# A nanobody on the strands and loops of a thioesterase

The surface this nanobody covered was a stretch of β-strand, a neighbouring strand and a nearby loop on a thioesterase from a Dehalococcoidia bacterium. It offered hydrophobic side chains to lean on and exposed backbone groups for hydrogen bonding.

Target sequence: MTARTEPTAGGNQETARRSDYSLVVRIATRWNDYDMLGHVNNVEYYRYFEIIVLTSLARAGLNWRQDSIIPFTVENHCCFRRPLMPVDTMDGCFRIARIGRSSATYELGLFMPNDETPSTYGYFIHVFVDRHTERPAEIPDAIRTSFDAHRTRRDRRDPESIGASALFPAAVHAP

Starting nanobody, 113 residues: EVQLVESGGGVVQPGGSLRLSCVASRITSGIGTMAWYRQTPGNQRDWLATILPKGSAFYADSVKGRFTVSRDNAKNTVYLQMNSLRPEDTALYYCRDNRHGYWGQGTLVTVSS

A model of the two together, with the target as the first chain:
Amino acid sequence: MTARTEPTAGGNQETARRSDYSLVVRIATRWNDYDMLGHVNNVEYYRYFEIIVLTSLARAGLNWRQDSIIPFTVENHCCFRRPLMPVDTMDGCFRIARIGRSSATYELGLFMPNDETPSTYGYFIHVFVDRHTERPAEIPDAIRTSFDAHRTRRDRRDPESIGASALFPAAVHAP
Amino acid sequence: EVQLVESGGGVVQPGGSLRLSCVASRITSGIGTMAWYRQTPGNQRDWLATILPKGSAFYADSVKGRFTVSRDNAKNTVYLQMNSLRPEDTALYYCRDNRHGYWGQGTLVTVSS
């Protein structure tokens, strides 16, 4: 039991639970996502994580077509705990582990329906840059404000803010 | 689909240098954001460096100042110049296409006295 490697970003994701994440993105699966043995291709895990990240950024106000400051992925990592089984939908969960001046670290989890621990977890490190020069740039205020609101979601009690469930409602009405 | 081929690995003494290359083929519009990782037996792949399409580069603390990533977009090639090599730099080195998540097959670097 001595071979455990130190996590490089964020908190300890191995023991994270669904309630430890502040944002939930519902991910629809496609039958083409599975190989002939019923296992999700490793490439599809990356696609799922990207959906979570891009959706969360769009909710925070990022406009990829118009904004002059956009993020690039510098580093990411995906840890597989157990296979994703065939389902129609999964929950992609997102939390902010760190916000720097021009960089942000997101921690992600893929949860099968009704599971409290992730089947897959990982992280993305983004750097925000001027789209034309690629020089690091300060995270836009609107995005920073949105990310800050979700960093310690369970502990925030600002009279002017609304809880994360009101901003990013969980799948209260499942299809 | 993009293919990535790393080369330039080998055996070198501590303090030495190596230059790795990663050539991308089967591309329609040039290479995008590219990264270098390395892996030792029994461990996860460690991120080393990332280079954006126009050449902006980012480094892990463990290699900052010793490793330099660069690109030649006309040749669809990314390089990793590794200086002041240490025994702990011994690993299989991988090139990665960050946009699509593709990996090369790796090139082995051994640093030993």

Numbering runs sequentially along each chain, not by an antibody scheme. Every structure and outcome here came from computer prediction, with nothing measured at the bench.

At the start, the nanobody's framework residues Tyr37 and Trp47 hydrogen-bonded to the backbone of target Asn76 and Val74, respectively. CDR2 covered target Phe72, Val74, Val127 and Pro136 and met the loop around Glu134, while CDR3 reached target Thr73 and Asn76. Each mutant was built on the working design, the best so far, and compared with it.

## The Phe72 strand and the Glu134 loop

The mutant combining L52D, K54L and N98T ranked far lower. Binder Leu52 had rested against target Phe72 and Glu134, Lys54 had hydrogen-bonded to target His132 and Glu134, and Asn98 to the backbone of target Thr73. The mutant had no reliable pose. An aspartate beside an aromatic ring and a glutamate seemed a poor match, but the three mutations could not be separated.

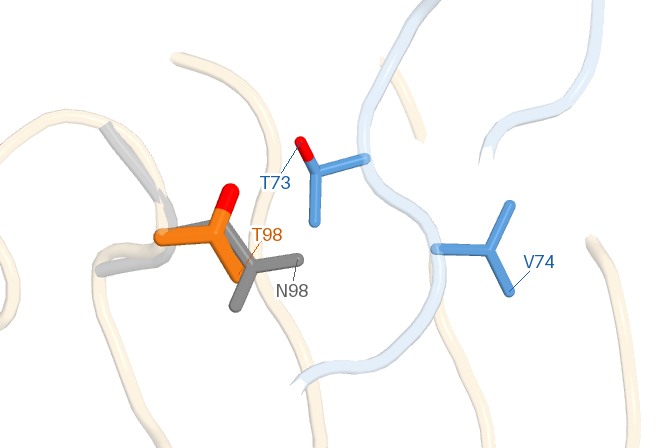
N98T near target Thr73 and Val74, with the mutant laid onto the earlier pose; in close-ups the old side chain is gray, the new one orange and target residues blue. Each close-up shows one of several predicted models, with close polar atoms joined by dashes; some don't hold up in repeat predictions, and the text doesn't count them.

T33N, in CDR1, left the ranking essentially unchanged. Binder Thr33 had only grazed target Phe72 and Thr73, whereas asparagine hydrogen-bonded to the Thr73 backbone. The pose shifted and binder Asn98 lost its own bond to that backbone, so the gain and loss may have cancelled.

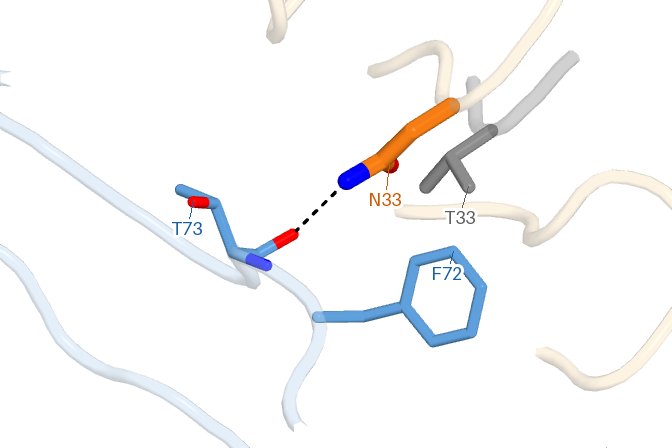
T33N beside target Phe72 and Thr73.

S56N was predicted to impair binding. Like the serine before it, binder Asn56 lay against target Glu134 and hydrogen-bonded to its backbone. The pose moved, but the contacts did not explain the drop.

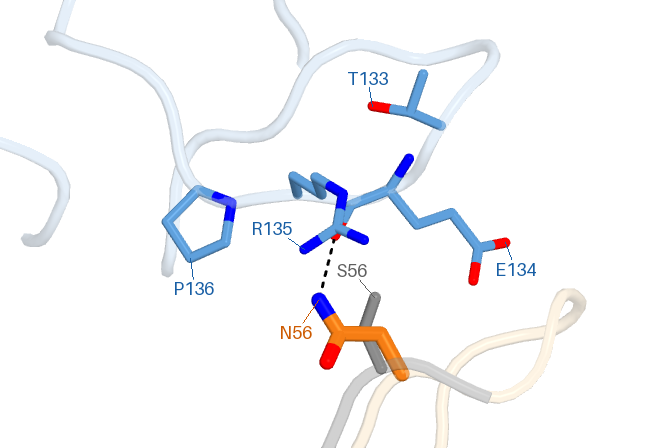
S56N with target Thr133, Glu134, Arg135 and Pro136.

For K54Y, R96Q and N98Y together, the predicted effect was strongly negative. The original binder residues had bonded to the target's Glu134 loop, Asn76 and Thr73, respectively. Now the nanobody sat differently: its Tyr54 found no stable partner, its Gln96 brushed target Arg98, and its Tyr98 engaged target Arg98, Ser103, Thr105 and Ile125. Changing several polar contacts at once may have unseated it.

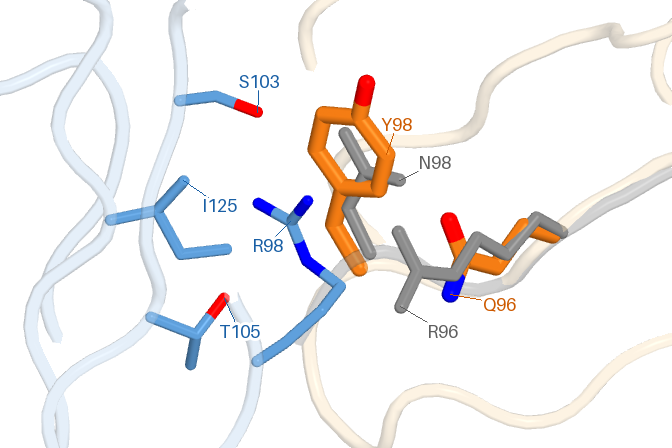
N98Y and R96Q with target Arg98, Ser103, Thr105 and Ile125, the old binder laid onto the new pose.

L52V ranked about level with the working design. The smaller valine kept leucine's contact with target Phe72 but no longer reached Glu134. As the pose adjusted, binder Phe58 picked up target Phe72 and Val129, perhaps offsetting contacts lost by binder Trp47, Pro53 and Lys54.

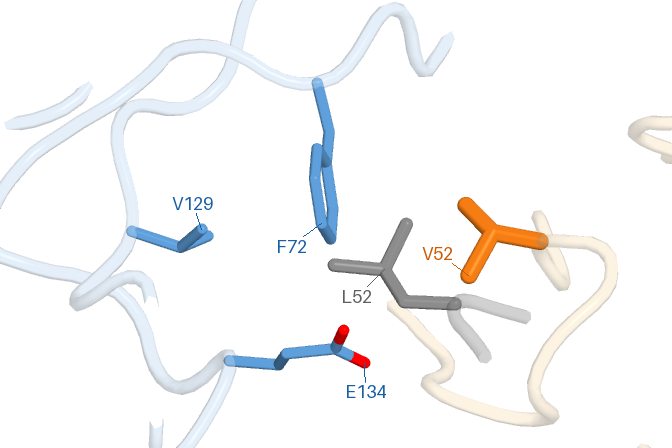
L52V among target Phe72, Val129 and Glu134.

T33S made no appreciable difference to predicted binding. Serine turned threonine's glancing touch into a hydrogen bond with the backbone of target Thr73, and binder Asn98 settled against that residue too. As with asparagine, a new bond here was not enough to lift the design.

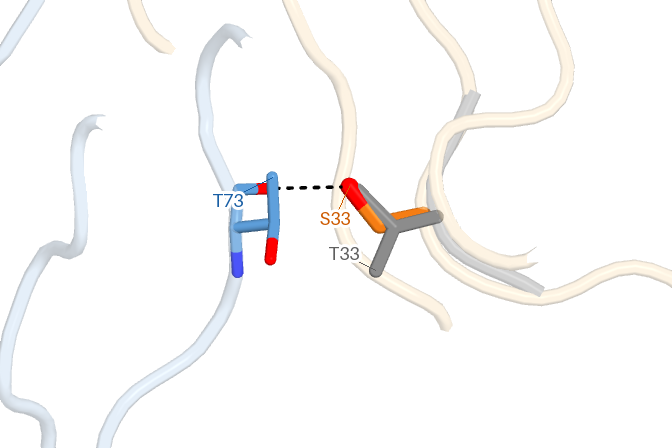
T33S next to target Thr73, the old binder laid onto the new pose.

Combining T33K, L52R and N98L was predicted to impair binding severely. Binder Lys33 only skimmed target Glu50 and Thr73, and Arg52 kept target Phe72 but lost Glu134, so neither positive charge found a salt bridge. Binder Leu98, whose side chain cannot hydrogen-bond, gave up target Thr73 and bonded to Asn76 through its own backbone. Binder Lys54 also lost its bonds to the target loop, leaving several possible causes.

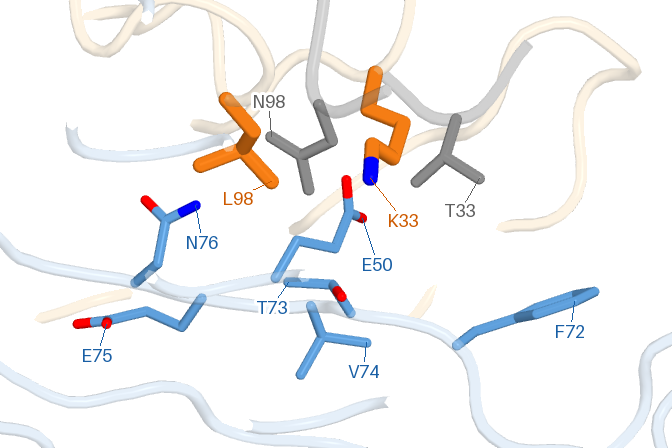
N98L and T33K with target Glu50 and the strand from Phe72 to Asn76.

P53L ranked lower. Binder Pro53 had sat against target Phe72, while leucine left that ring and made only faint contact with target Glu134. Proline restricts the backbone, so it may have helped shape the CDR2 turn as well as covering the ring.

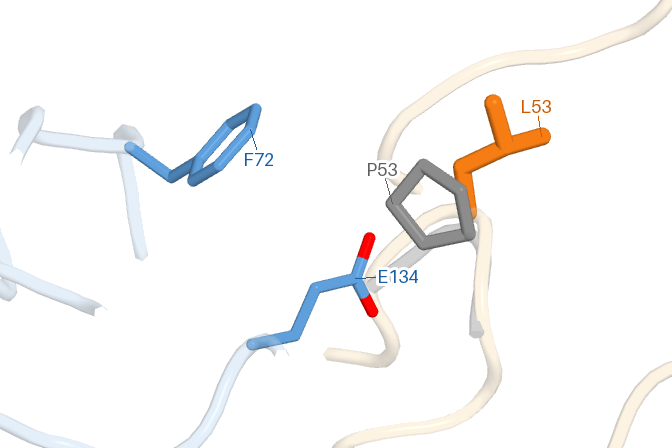
P53L with target Phe72 and Glu134.

The predicted effect of L52R, K54P and F58L was heavily negative, and no dependable pose emerged. These binder positions had covered target Phe72, bonded to the Glu134 loop, and spanned target Val74, Val127 and Pro136. Proline lacks a backbone NH and leucine is smaller than phenylalanine, so both bonding and packing could have suffered. The starting sequence remained the working design.

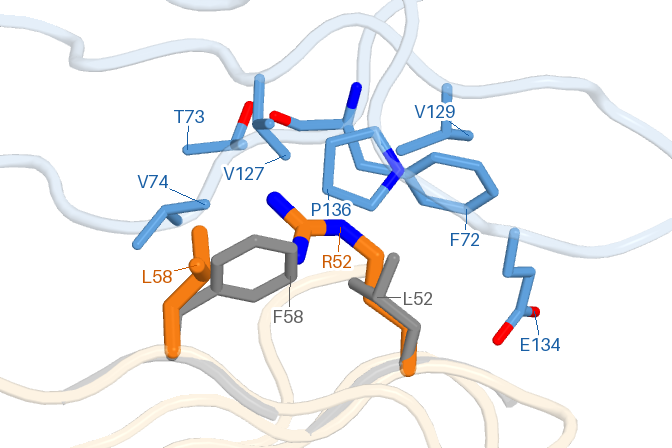
L52R and F58L near target Phe72, Val74, Val127, Glu134 and Pro136, the mutant laid onto the earlier pose.

## Around Asn76 and Tyr46, and across to CDR2

R96T, in CDR3, was predicted to improve binding and became the working design. Binder Arg96 had touched and hydrogen-bonded to target Asn76, yet threonine made no lasting target contact. In the shifted pose, binder His100 took over at Asn76 and also met target Tyr46, while binder Asn98 lost its bond to target Thr73. Removing a long, charged side chain may have let CDR3 settle more comfortably.

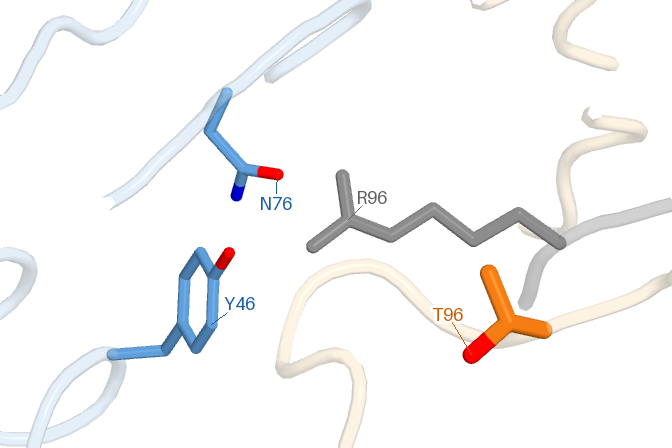
R96T with target Tyr46 and Asn76.

G55T, F58Y and R99G together had a roughly neutral predicted effect. Binder Thr55 kept glycine's backbone bond to target Glu134, and Tyr58 held target Val74 and Val127 while trading Pro136 for Val172. Binder Gly99 gave up arginine's salt bridge with target Glu50 and its contact with target Arg47. Elsewhere in the binder, Ser56 and Asn98 gained hydrogen bonds and His100 lost its contacts, so opposing effects may have been hidden.

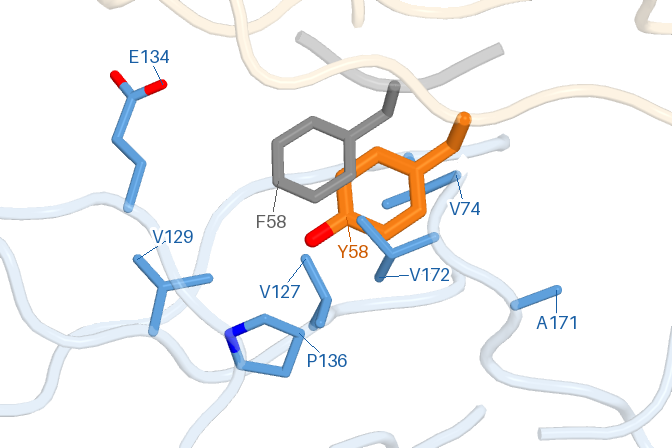
F58Y with target Val74, Val127, Pro136 and Val172.

With S56T, the ranking held about steady. Threonine retained serine's hydroxyl and its contacts with target Glu134, and added further hydrogen bonds to that residue. Binder Asn98 and Tyr102 also gained contacts, while His100 left target Tyr46 and Asn76. A richer set of bonds at one position did not translate into a higher rank.

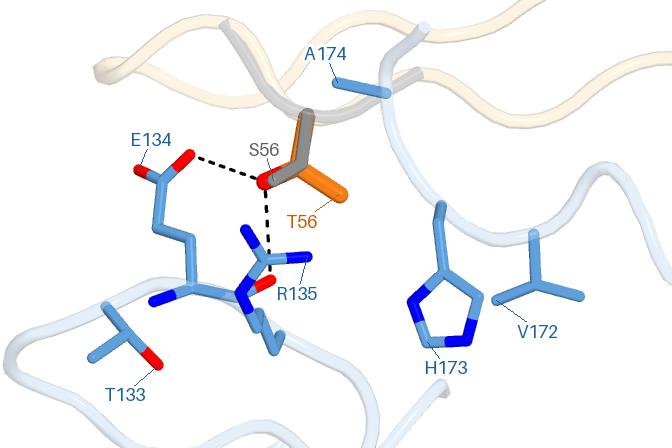
S56T with target Thr133, Glu134, Arg135 and Val172 to Ala174, the old binder laid onto the new pose.

The mutant carrying T33N, S56T and T96L ranked higher, and all three mutations entered the working design. Binder Asn33 now lay against target Phe72 and bonded to the Thr73 backbone, and Thr56 bonded to both the backbone and side chain of target Glu134. Binder Leu96 lightly touched target Tyr46 and Asn76, where threonine had made no steady contact. The binder's Tyr37 gained a bond to target Asn76 and its Asn98 one to target Tyr46, while its His100 withdrew from both.

T33N and S56T had each been neutral alone, the former on the starting sequence, and T96L was never tested by itself. The gain could therefore have come from the leucine or from the combination.

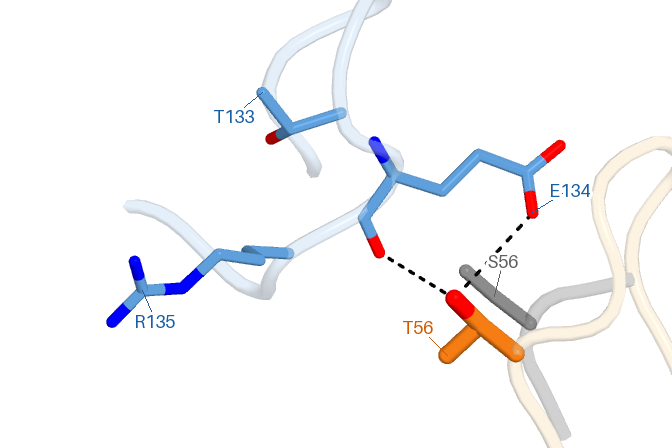
S56T beside target Thr133, Glu134 and Arg135.

## Along Phe72, Thr73 and Val74

T50D ranked far lower and gave no trustworthy pose. Binder Thr50 had both packed against target Val74 and hydrogen-bonded to its backbone. Aspartate probably brought a poorly compensated charge into this sheltered spot, with neither threonine's methyl group nor its hydroxyl.

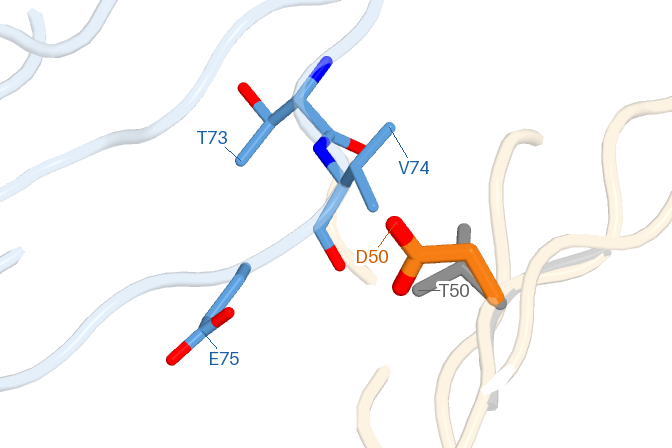
T50D near target Thr73, Val74 and Glu75, the mutant laid onto the earlier pose.

For N33D, the predicted effect was negative. Aspartate stayed against target Phe72 but lost asparagine's bond to the Thr73 backbone, and binder Phe58 slipped off target Pro136. The two side chains have similar shapes, but a carboxylate cannot donate a hydrogen bond. Since threonine had managed without that bond earlier, the added charge may also have mattered.

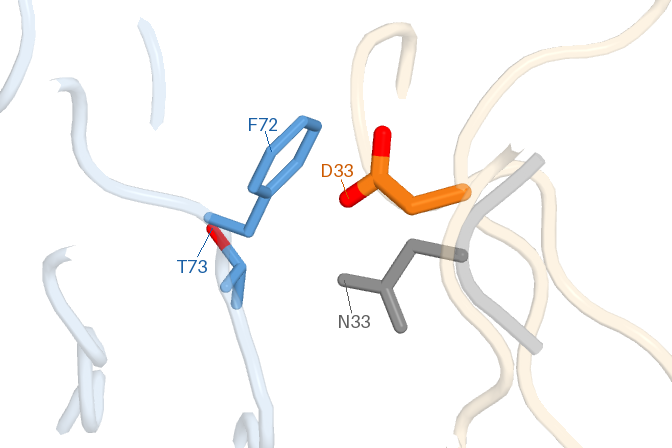
N33D against target Phe72 and Thr73.

L52V, N98R and G101E together were predicted to impair binding sharply, leaving the pose unresolved. Binder Leu52 had covered target Phe72 and Glu134, Asn98 had bonded to target Tyr46 and Thr73, and Gly101 had just brushed Tyr46. L52V had been tolerated on the starting sequence, so suspicion fell on the two larger, charged CDR3 residues, though neither was isolated.

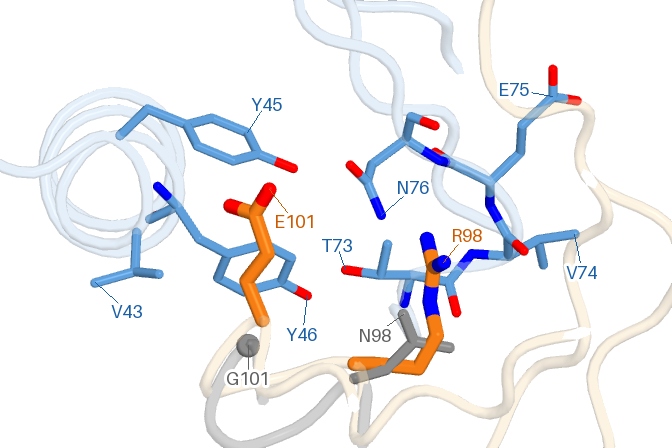
N98R and G101E near target Tyr46 and Thr73 to Asn76, the mutant laid onto the earlier pose.

T50N ranked lower than the working design. Asparagine still touched target Val74 but lacked threonine's hydrogen bond to its backbone. With the aspartate result, this suggested that the site suited a short, precisely placed hydroxyl, and that a negative charge was especially costly.

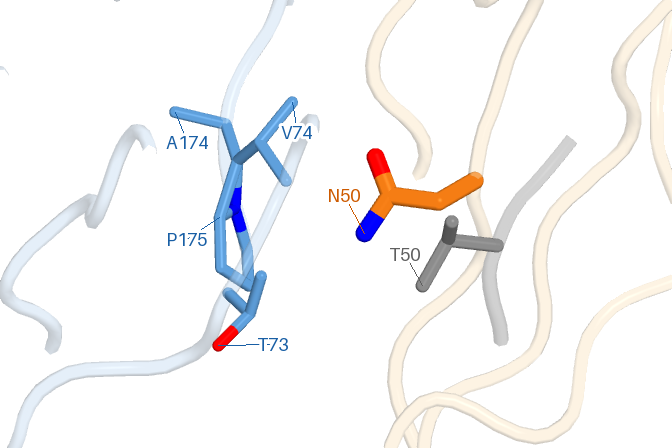
T50N with target Thr73, Val74, Ala174 and Pro175.

L52F had a negative predicted effect. Phenylalanine kept target Phe72 and reached Val74 and Val129, but gave up leucine's contact with Glu134. Binder Asn33 and Pro53 came off target Phe72, and binder Gly55 lost its backbone bond to target Glu134. The bulkier ring apparently gained its contacts at its neighbours' expense.

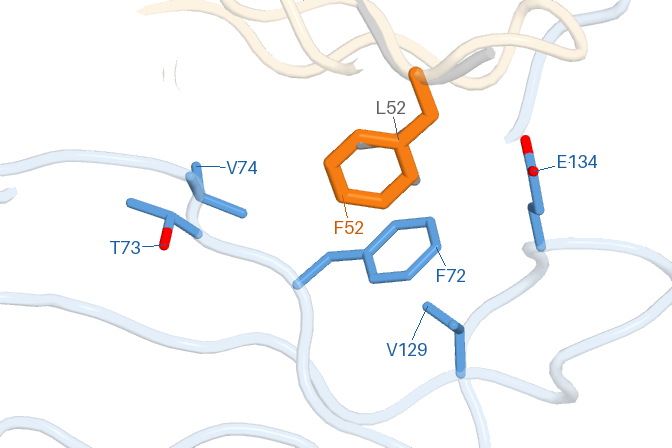
L52F among target Phe72, Val74, Val129 and Glu134, the old binder laid onto the new pose.

## What this surface wants from a binder

The best design overall differed from the start by T33N, S56T and R96L, the last reached by way of threonine. It ranked far higher than the starting nanobody, and its interface was predicted with confidence.

Final nanobody: EVQLVESGGGVVQPGGSLRLSCVASRITSGIGNMAWYRQTPGNQRDWLATILPKGTAFYADSVKGRFTVSRDNAKNTVYLQMNSLRPEDTALYYCLDNRHGYWGQGTLVTVSS

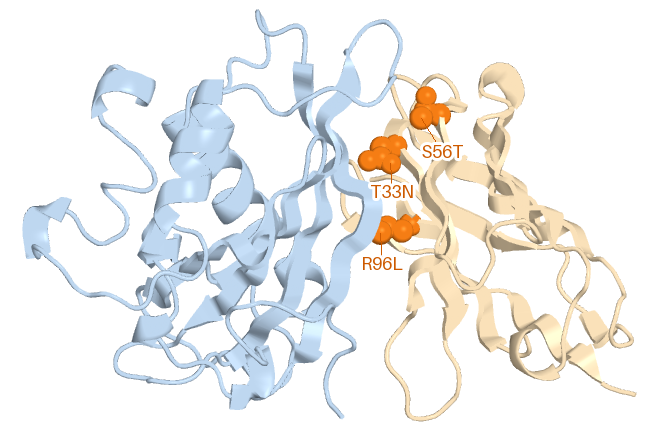
The whole final complex, with the target pale blue, the binder pale orange and side chains that differ from the start as orange spheres.

Along the target strand from Phe72 to Asn76, the predictions favored uncharged side chains that could hydrogen-bond to exposed backbone. Threonine at binder position 50 was the clearest case, and asparagine outranked aspartate at 33. Binder Tyr37 and Trp47 bonded to the same strand but were never varied. Binder Asn98 looked worth keeping, although it was only replaced alongside other mutations.

Over target Phe72, the predictions favored compact hydrophobic residues: leucine or valine at binder position 52 and proline at 53. An aromatic ring at 58 covered target Val74 and Val127. At the target's Glu134 loop, binder residues 54 to 56 supplied backbone hydrogen bonds, with serine or threonine preferred at 56. Near target Tyr46 and Asn76, the higher-ranking designs had threonine or leucine at binder position 96 in place of arginine, despite little direct contact.

The changes to avoid, by these predictions, were aspartate at binder position 33 or 50, asparagine at 50 or 56, leucine at 53 and phenylalanine at 52. On this surface, a side chain that fitted among its neighbours appeared to matter more than one that simply touched more of the target.